# Tuning a minibinder against a bacterial Hsp90 activator homologue

The target is a bacterial Activator of Hsp90 ATPase homologue 1/2-like C-terminal domain-containing protein.

Target sequence: MDRITVKTSVQADINTVWNYWTKPEHITNWNFATDEWCCPRAENNLQPNKKFSWRMEAKDGSMGFDFEGTYDKIVEKELISYKMSDGRKVDIEFTQNGNEIQVSETFDAEGKNTDEQQRAGWQAILENFKKYVESE

Starting binder: MSKKLKKLLKIADKQFKGKDPEQKKDFKNFLKVFDKKGKLKELREKLAFIPGSSFFNDLFDKVEKVL

All structures and binding outcomes here are computed, not measured.

## K37T/R44D

Is K37T/R44D predicted to bind more strongly, more weakly or no differently?

Prediction: More weakly, so the starting design remains the current lead. Binder position 37, in helix 2, makes no lasting contact either way. Asp44, in helix 3, gains a salt bridge to target Lys112, which Arg44 only grazed, but binder Asp26 and Phe30 lose touch with target Phe65. That loss may outweigh the new charge pair.

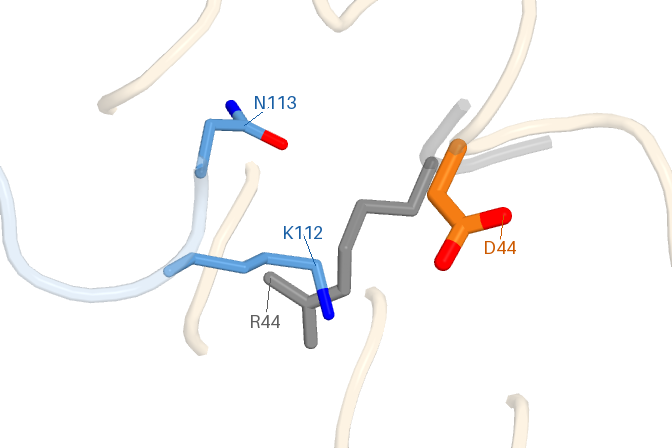
R44D beside target Lys112 and Asn113, with the old side chain gray, the new one orange and target residues blue. The close-ups each come from a single predicted structure, whose polar contacts are dashed; a bond that most other predictions lack is treated as absent in the text.

## L47E

Is it correct to expect L47E to outperform the current lead?

Prediction: No, it underperforms. Binder Leu47, in helix 3, rests against target Trp37, whereas the variant has no reliable pose. A charged carboxylate probably suits this aromatic surface poorly.

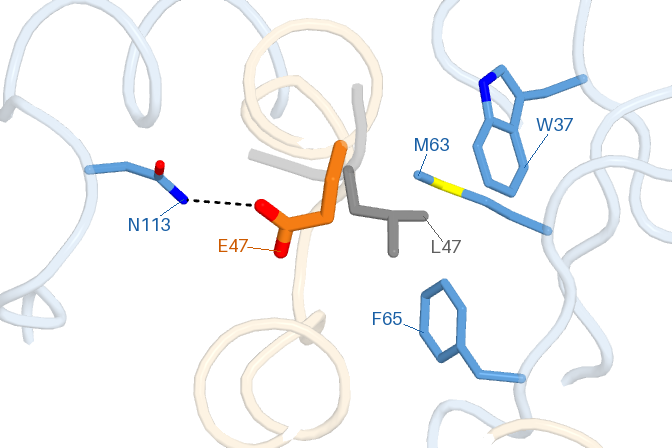
L47E among target Trp37, Met63, Phe65 and Asn113.

## G52M/D61W

Does G52M/D61W sacrifice predicted binding strength?

Prediction: Yes, a great deal. The binder's loop residue Gly52 skims target Phe65 and Phe67, while Asp61, in helix 4, pairs with target Lys112. The variant cannot be placed with confidence. Loop crowding, removal of the charge, or both could be responsible.

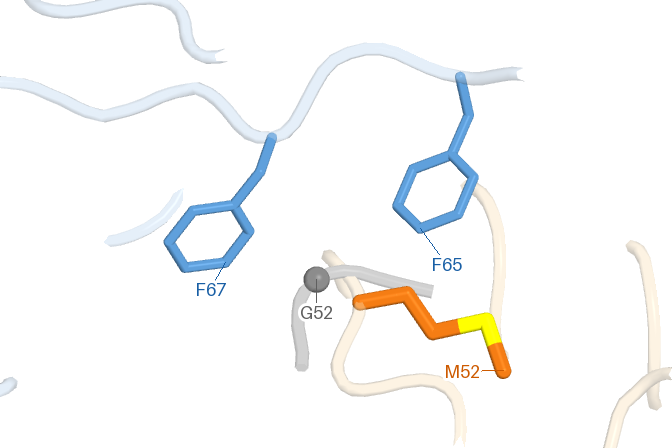
G52M beside target Phe65 and Phe67.

## A48D/F49G

True or false: A48D/F49G would beat the current lead in modelled binding.

Prediction: False, they would tie, and the lead is kept. In binder helix 3, Asp48 trades alanine's contact with target Asn113 for a hydrogen bond to Gln117. Binder Gly49 lacks the ring that lay against target Ala33 and Thr34. Elsewhere, binder Lys46 pairs with target Asp60, while helix 2 loses some packing. Polar gains may offset nonpolar losses.

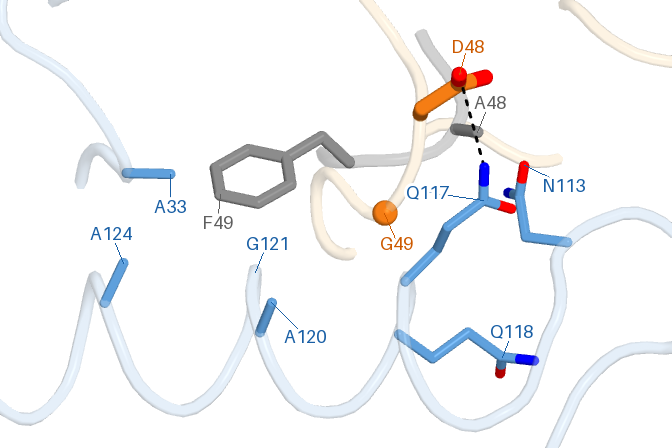
A48D/F49G near target Ala33, Asn113, Gln117 and Gly121.

## E22K/Q23R

Where does E22K/Q23R belong in the predictions: stronger binder, weaker binder or no change?

Prediction: Stronger binder, and it becomes the current lead. In binder helix 2, Glu22 and Gln23 only brushed target Asp66 and Glu68. Lys22 now forms a salt bridge with Asp66, while Arg23 pairs with Glu68 and hydrogen-bonds to target Ser85. Binder Leu47 also reaches target Phe65. Complementing this acidic strand likely explains the gain, though neither substitution is tested alone.

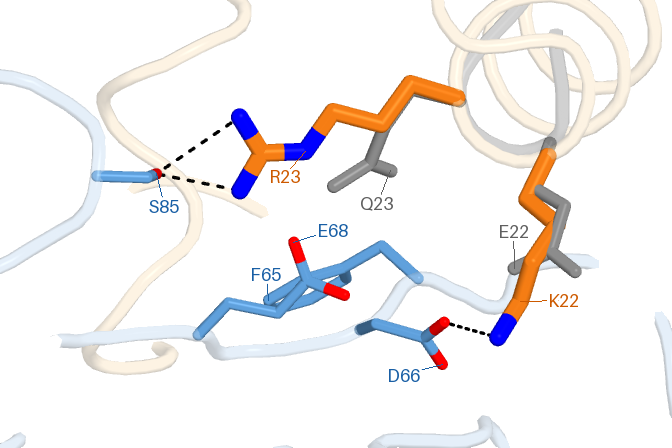
E22K/Q23R with target Asp66, Glu68 and Ser85.

## V33I/K37E

Is it correct to say that V33I/K37E improves computed binding?

Prediction: No, it is on par and is not carried forward. In binder helix 2, Ile33 meets target Ser62 just as valine did, and position 37 still has no steady partner. The extra methyl group and reversed charge appear to add little.

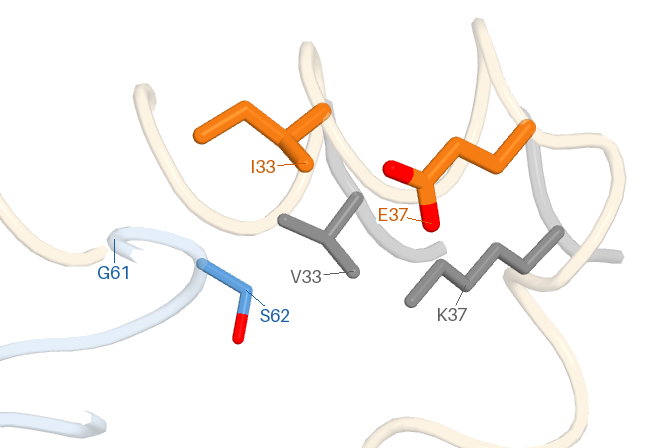
V33I/K37E with target Gly61 and Ser62.

## I50V/D58S

Does I50V/D58S give up modelled binding strength?

Prediction: Yes, it does. In the binder's loop, Val50 keeps isoleucine's contacts with target Trp37 and Phe65. In helix 4, Ser58 loses aspartate's faint contact with target Lys112. Less nonpolar bulk or less charge attraction could matter, but the contacts do not settle it.

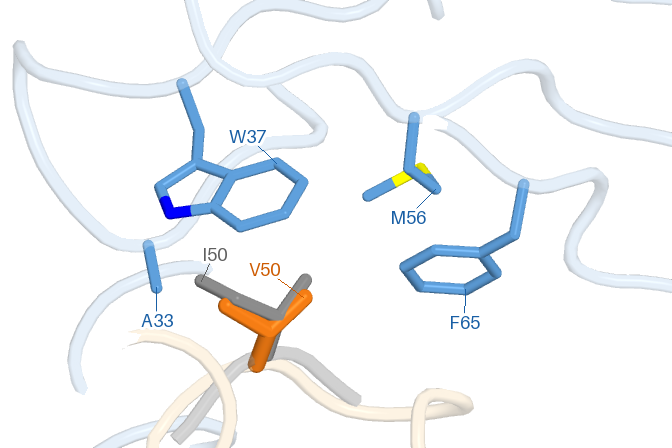
I50V beside target Trp37, Met56 and Phe65.

## D26Y/L47W

True or false: D26Y/L47W is expected to outperform the current lead.

Prediction: False, it falls far behind. Binder Asp26, in helix 2, forms a salt bridge with target Arg55, and binder Leu47 nestles among target Trp37, Met63 and Phe65. No dependable pose emerges for the variant. The large rings remove a charge pair and may overcrowd the interface.

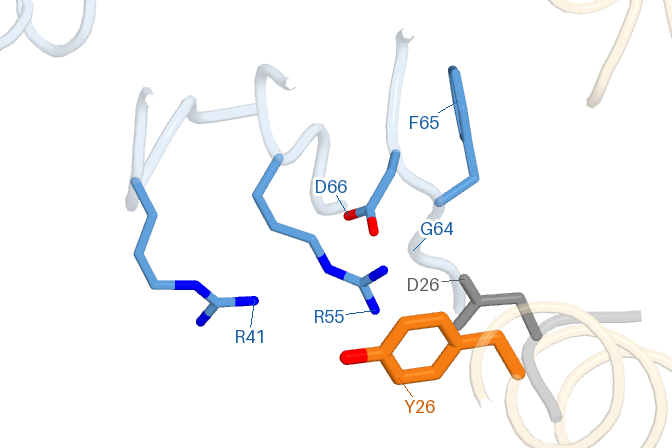
D26Y near target Arg55, Gly64 and Phe65, with the variant laid onto the earlier design's pose.

## F30M/I50F

Should F30M/I50F be sorted as stronger, weaker or unchanged in predicted binding?

Prediction: Unchanged, so the current lead stays. In binder helix 2, Met30 keeps phenylalanine's contact with target Met63 but loses Gly64. Binder Phe50 adds target Ala33 to its partners Trp37 and Phe65, and neighboring binder residues Phe49 and Pro51 exchange some contacts. The packing changes without a net benefit.

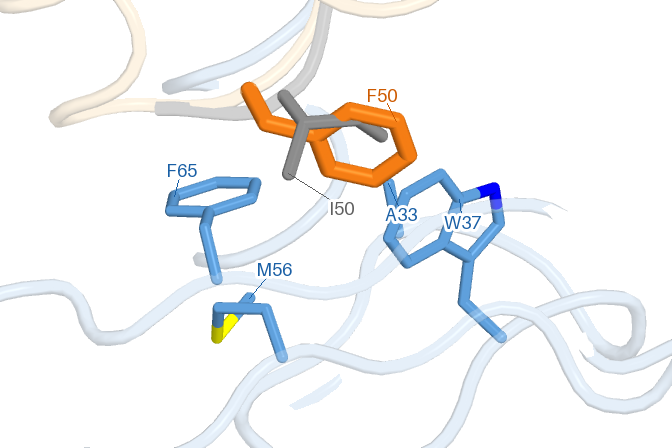
I50F among target Ala33, Trp37, Met56 and Phe65.

## R23Q/D26M

Is it correct that R23Q/D26M surpasses the current lead in computed binding?

Prediction: No, it does far worse. Binder helix 2 loses its salt bridges to target Glu68 and Arg55, and the pose shifts. Gln23 instead hydrogen-bonds to the backbone of target Gly64, Met26 leans on target Met63 and Gly64, and binder Lys22 loses its bridge to target Asp66. The charge pairs seem to hold this helix in register.

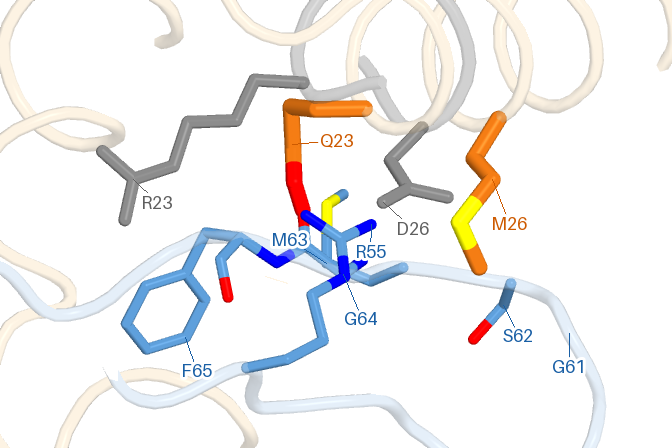
R23Q/D26M near target Arg55, Met63, Gly64 and Phe65, with the old binder laid onto the new pose.

## F30M

Does F30M alone sacrifice predicted strength?

Prediction: No, strength improves greatly, making this the current lead. Binder Met30 again keeps target Met63 and releases Gly64, while binder Phe34 gains target Ser62. Flexible methionine may fit this target loop better than a rigid ring, though the contacts hardly explain so large a gain. The earlier tie suggests that I50F cancelled this benefit.

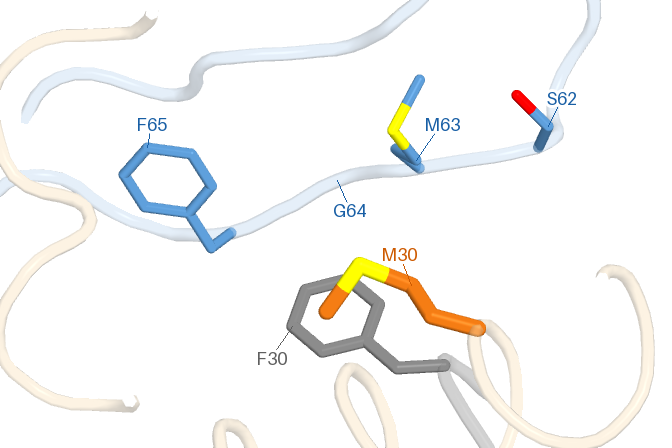
F30M beside target Ser62, Met63, Gly64 and Phe65.

## Q15H/F55I

True or false: Q15H/F55I would top the current lead in modelled binding.

Prediction: True, and both substitutions are carried forward. In binder helix 4, Phe55 only grazed the polar target residues Ser85 and Asp86, whereas Ile55 finds a hydrophobic partner in target Phe65. Position 15, in binder helix 1, has no lasting contact before or after, but the pairing leaves each substitution's share unknown.

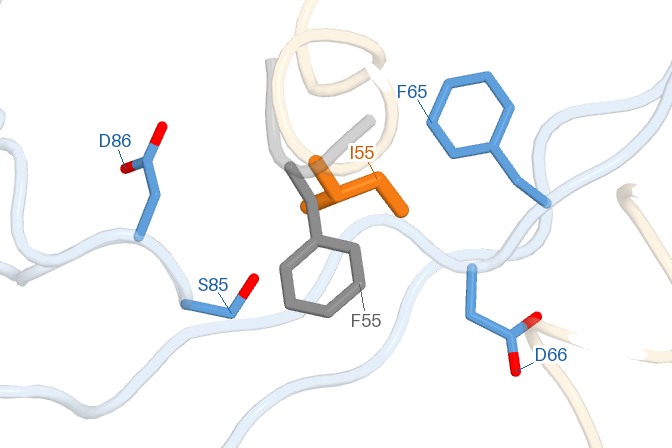
F55I near target Phe65, Ser85 and Asp86.

## L47Y/F49Y

Which predicted bin fits L47Y/F49Y: stronger, weaker or no change?

Prediction: Weaker, by a wide margin. In binder helix 3, Tyr47 keeps target Met63 and Phe65 but loses Trp37. Binder Tyr49 leaves target Ala33, Thr34, Ala120 and Gly121 for Gln117. The added bulk and hydroxyl groups may fit these largely nonpolar surfaces poorly.

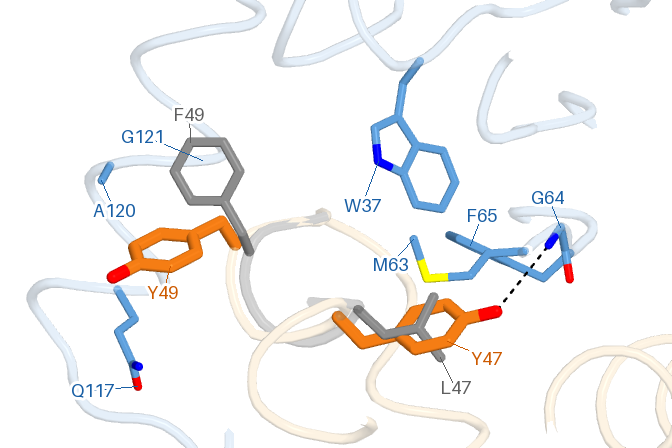
L47Y/F49Y with target Trp37, Met63, Phe65 and Gln117.

## G52L

Is it correct to expect G52L to bind better than the current lead?

Prediction: No, it underperforms. In the binder's loop, leucine reaches target Phe67, Met84 and Asp86, where glycine made only glancing contact with the target. However, binder Arg23 loses its bridge to target Glu68, binder Ser53 leaves target Phe65, and binder Asp26 nears the like-charged target Asp66. Filling this space appears to disturb the fit elsewhere.

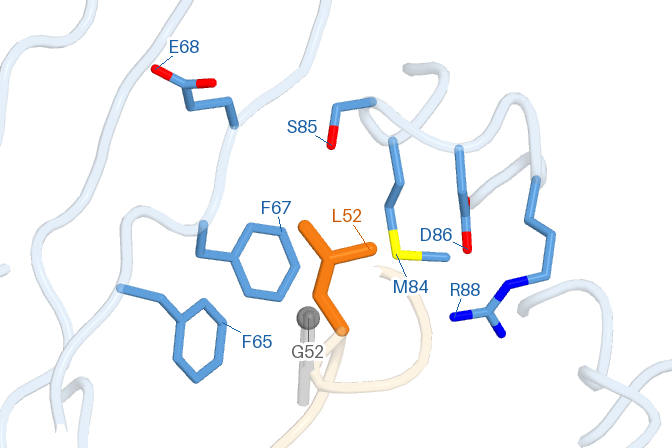
G52L among target Phe65, Phe67, Met84 and Asp86.

## V33Y/F49I

Does V33Y/F49I cost computed binding strength?

Prediction: No, strength is preserved, and the current lead stays. In binder helix 2, Tyr33 touches target Gly61 as well as Ser62. In helix 3, Ile49 merely skims target Ala33 and Gly121, where phenylalanine sat closely. Binder Lys37 and Ile55 also lose target Asp60 and Phe65, respectively. The contacts do not readily explain why these losses are tolerated.

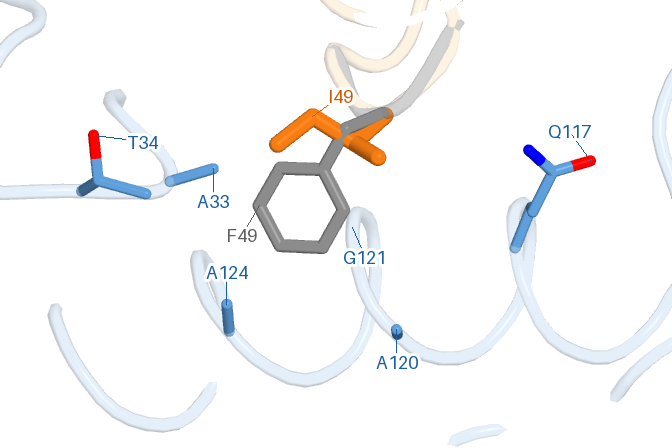
F49I near target Ala33, Thr34, Ala120 and Gly121.

## K14D/K37M

True or false: K14D/K37M is predicted to outperform the current lead.

Prediction: False, they tie, and the variant is set aside. Binder position 14, in helix 1, has no steady partner either way. In helix 2, Met37 removes the salt bridge that Lys37 makes with target Asp60 in this lead, suggesting that this pair contributes little.

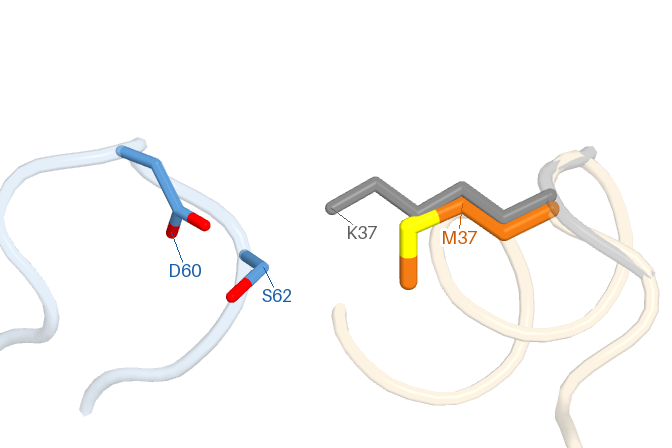
K37M with target Asp60 and Ser62.

## What this target wants

The best design carries Q15H/E22K/Q23R/F30M/F55I. It has a confidently modelled interface and is predicted to bind far better than the start.

Final binder: MSKKLKKLLKIADKHFKGKDPKRKKDFKNMLKVFDKKGKLKELREKLAFIPGSSIFNDLFDKVEKVL

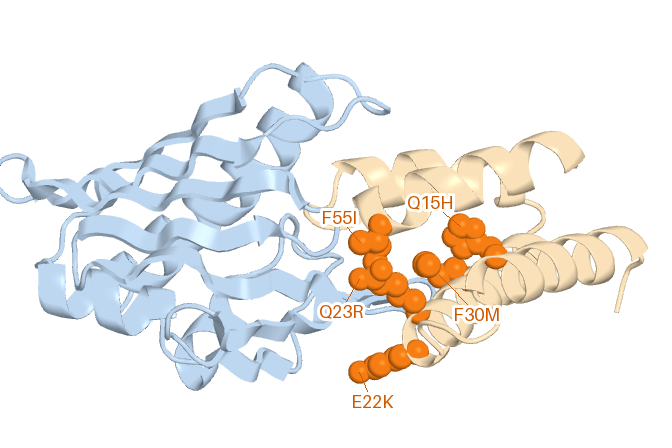
The final complex, with the target pale blue, the binder pale orange and side chains that differ from the start as orange spheres.

The predictions favor complementary charges on binder helix 2: Lys22, Arg23 and Asp26 facing target Asp66, Glu68 and Arg55. They also favor medium-sized hydrophobic side chains, with binder Met30 against target Met63, Leu47 and Ile50 against target Trp37 and Phe65, and Ile55 against target Phe65. Binder Pro51, Ser54, Phe56 and Asn57 make contacts at both start and finish, but are never varied. Binder positions 33, 37 and 49 tolerate some changes, at least in pairs.

The predictions disfavor an acid at binder position 47 and a bulky replacement for Gly52. Paired substitutions also caution against large aromatics at 47, resizing Ile50 and removing the charges at 23 and 26. An added contact may be of little use if it unsettles those already in place.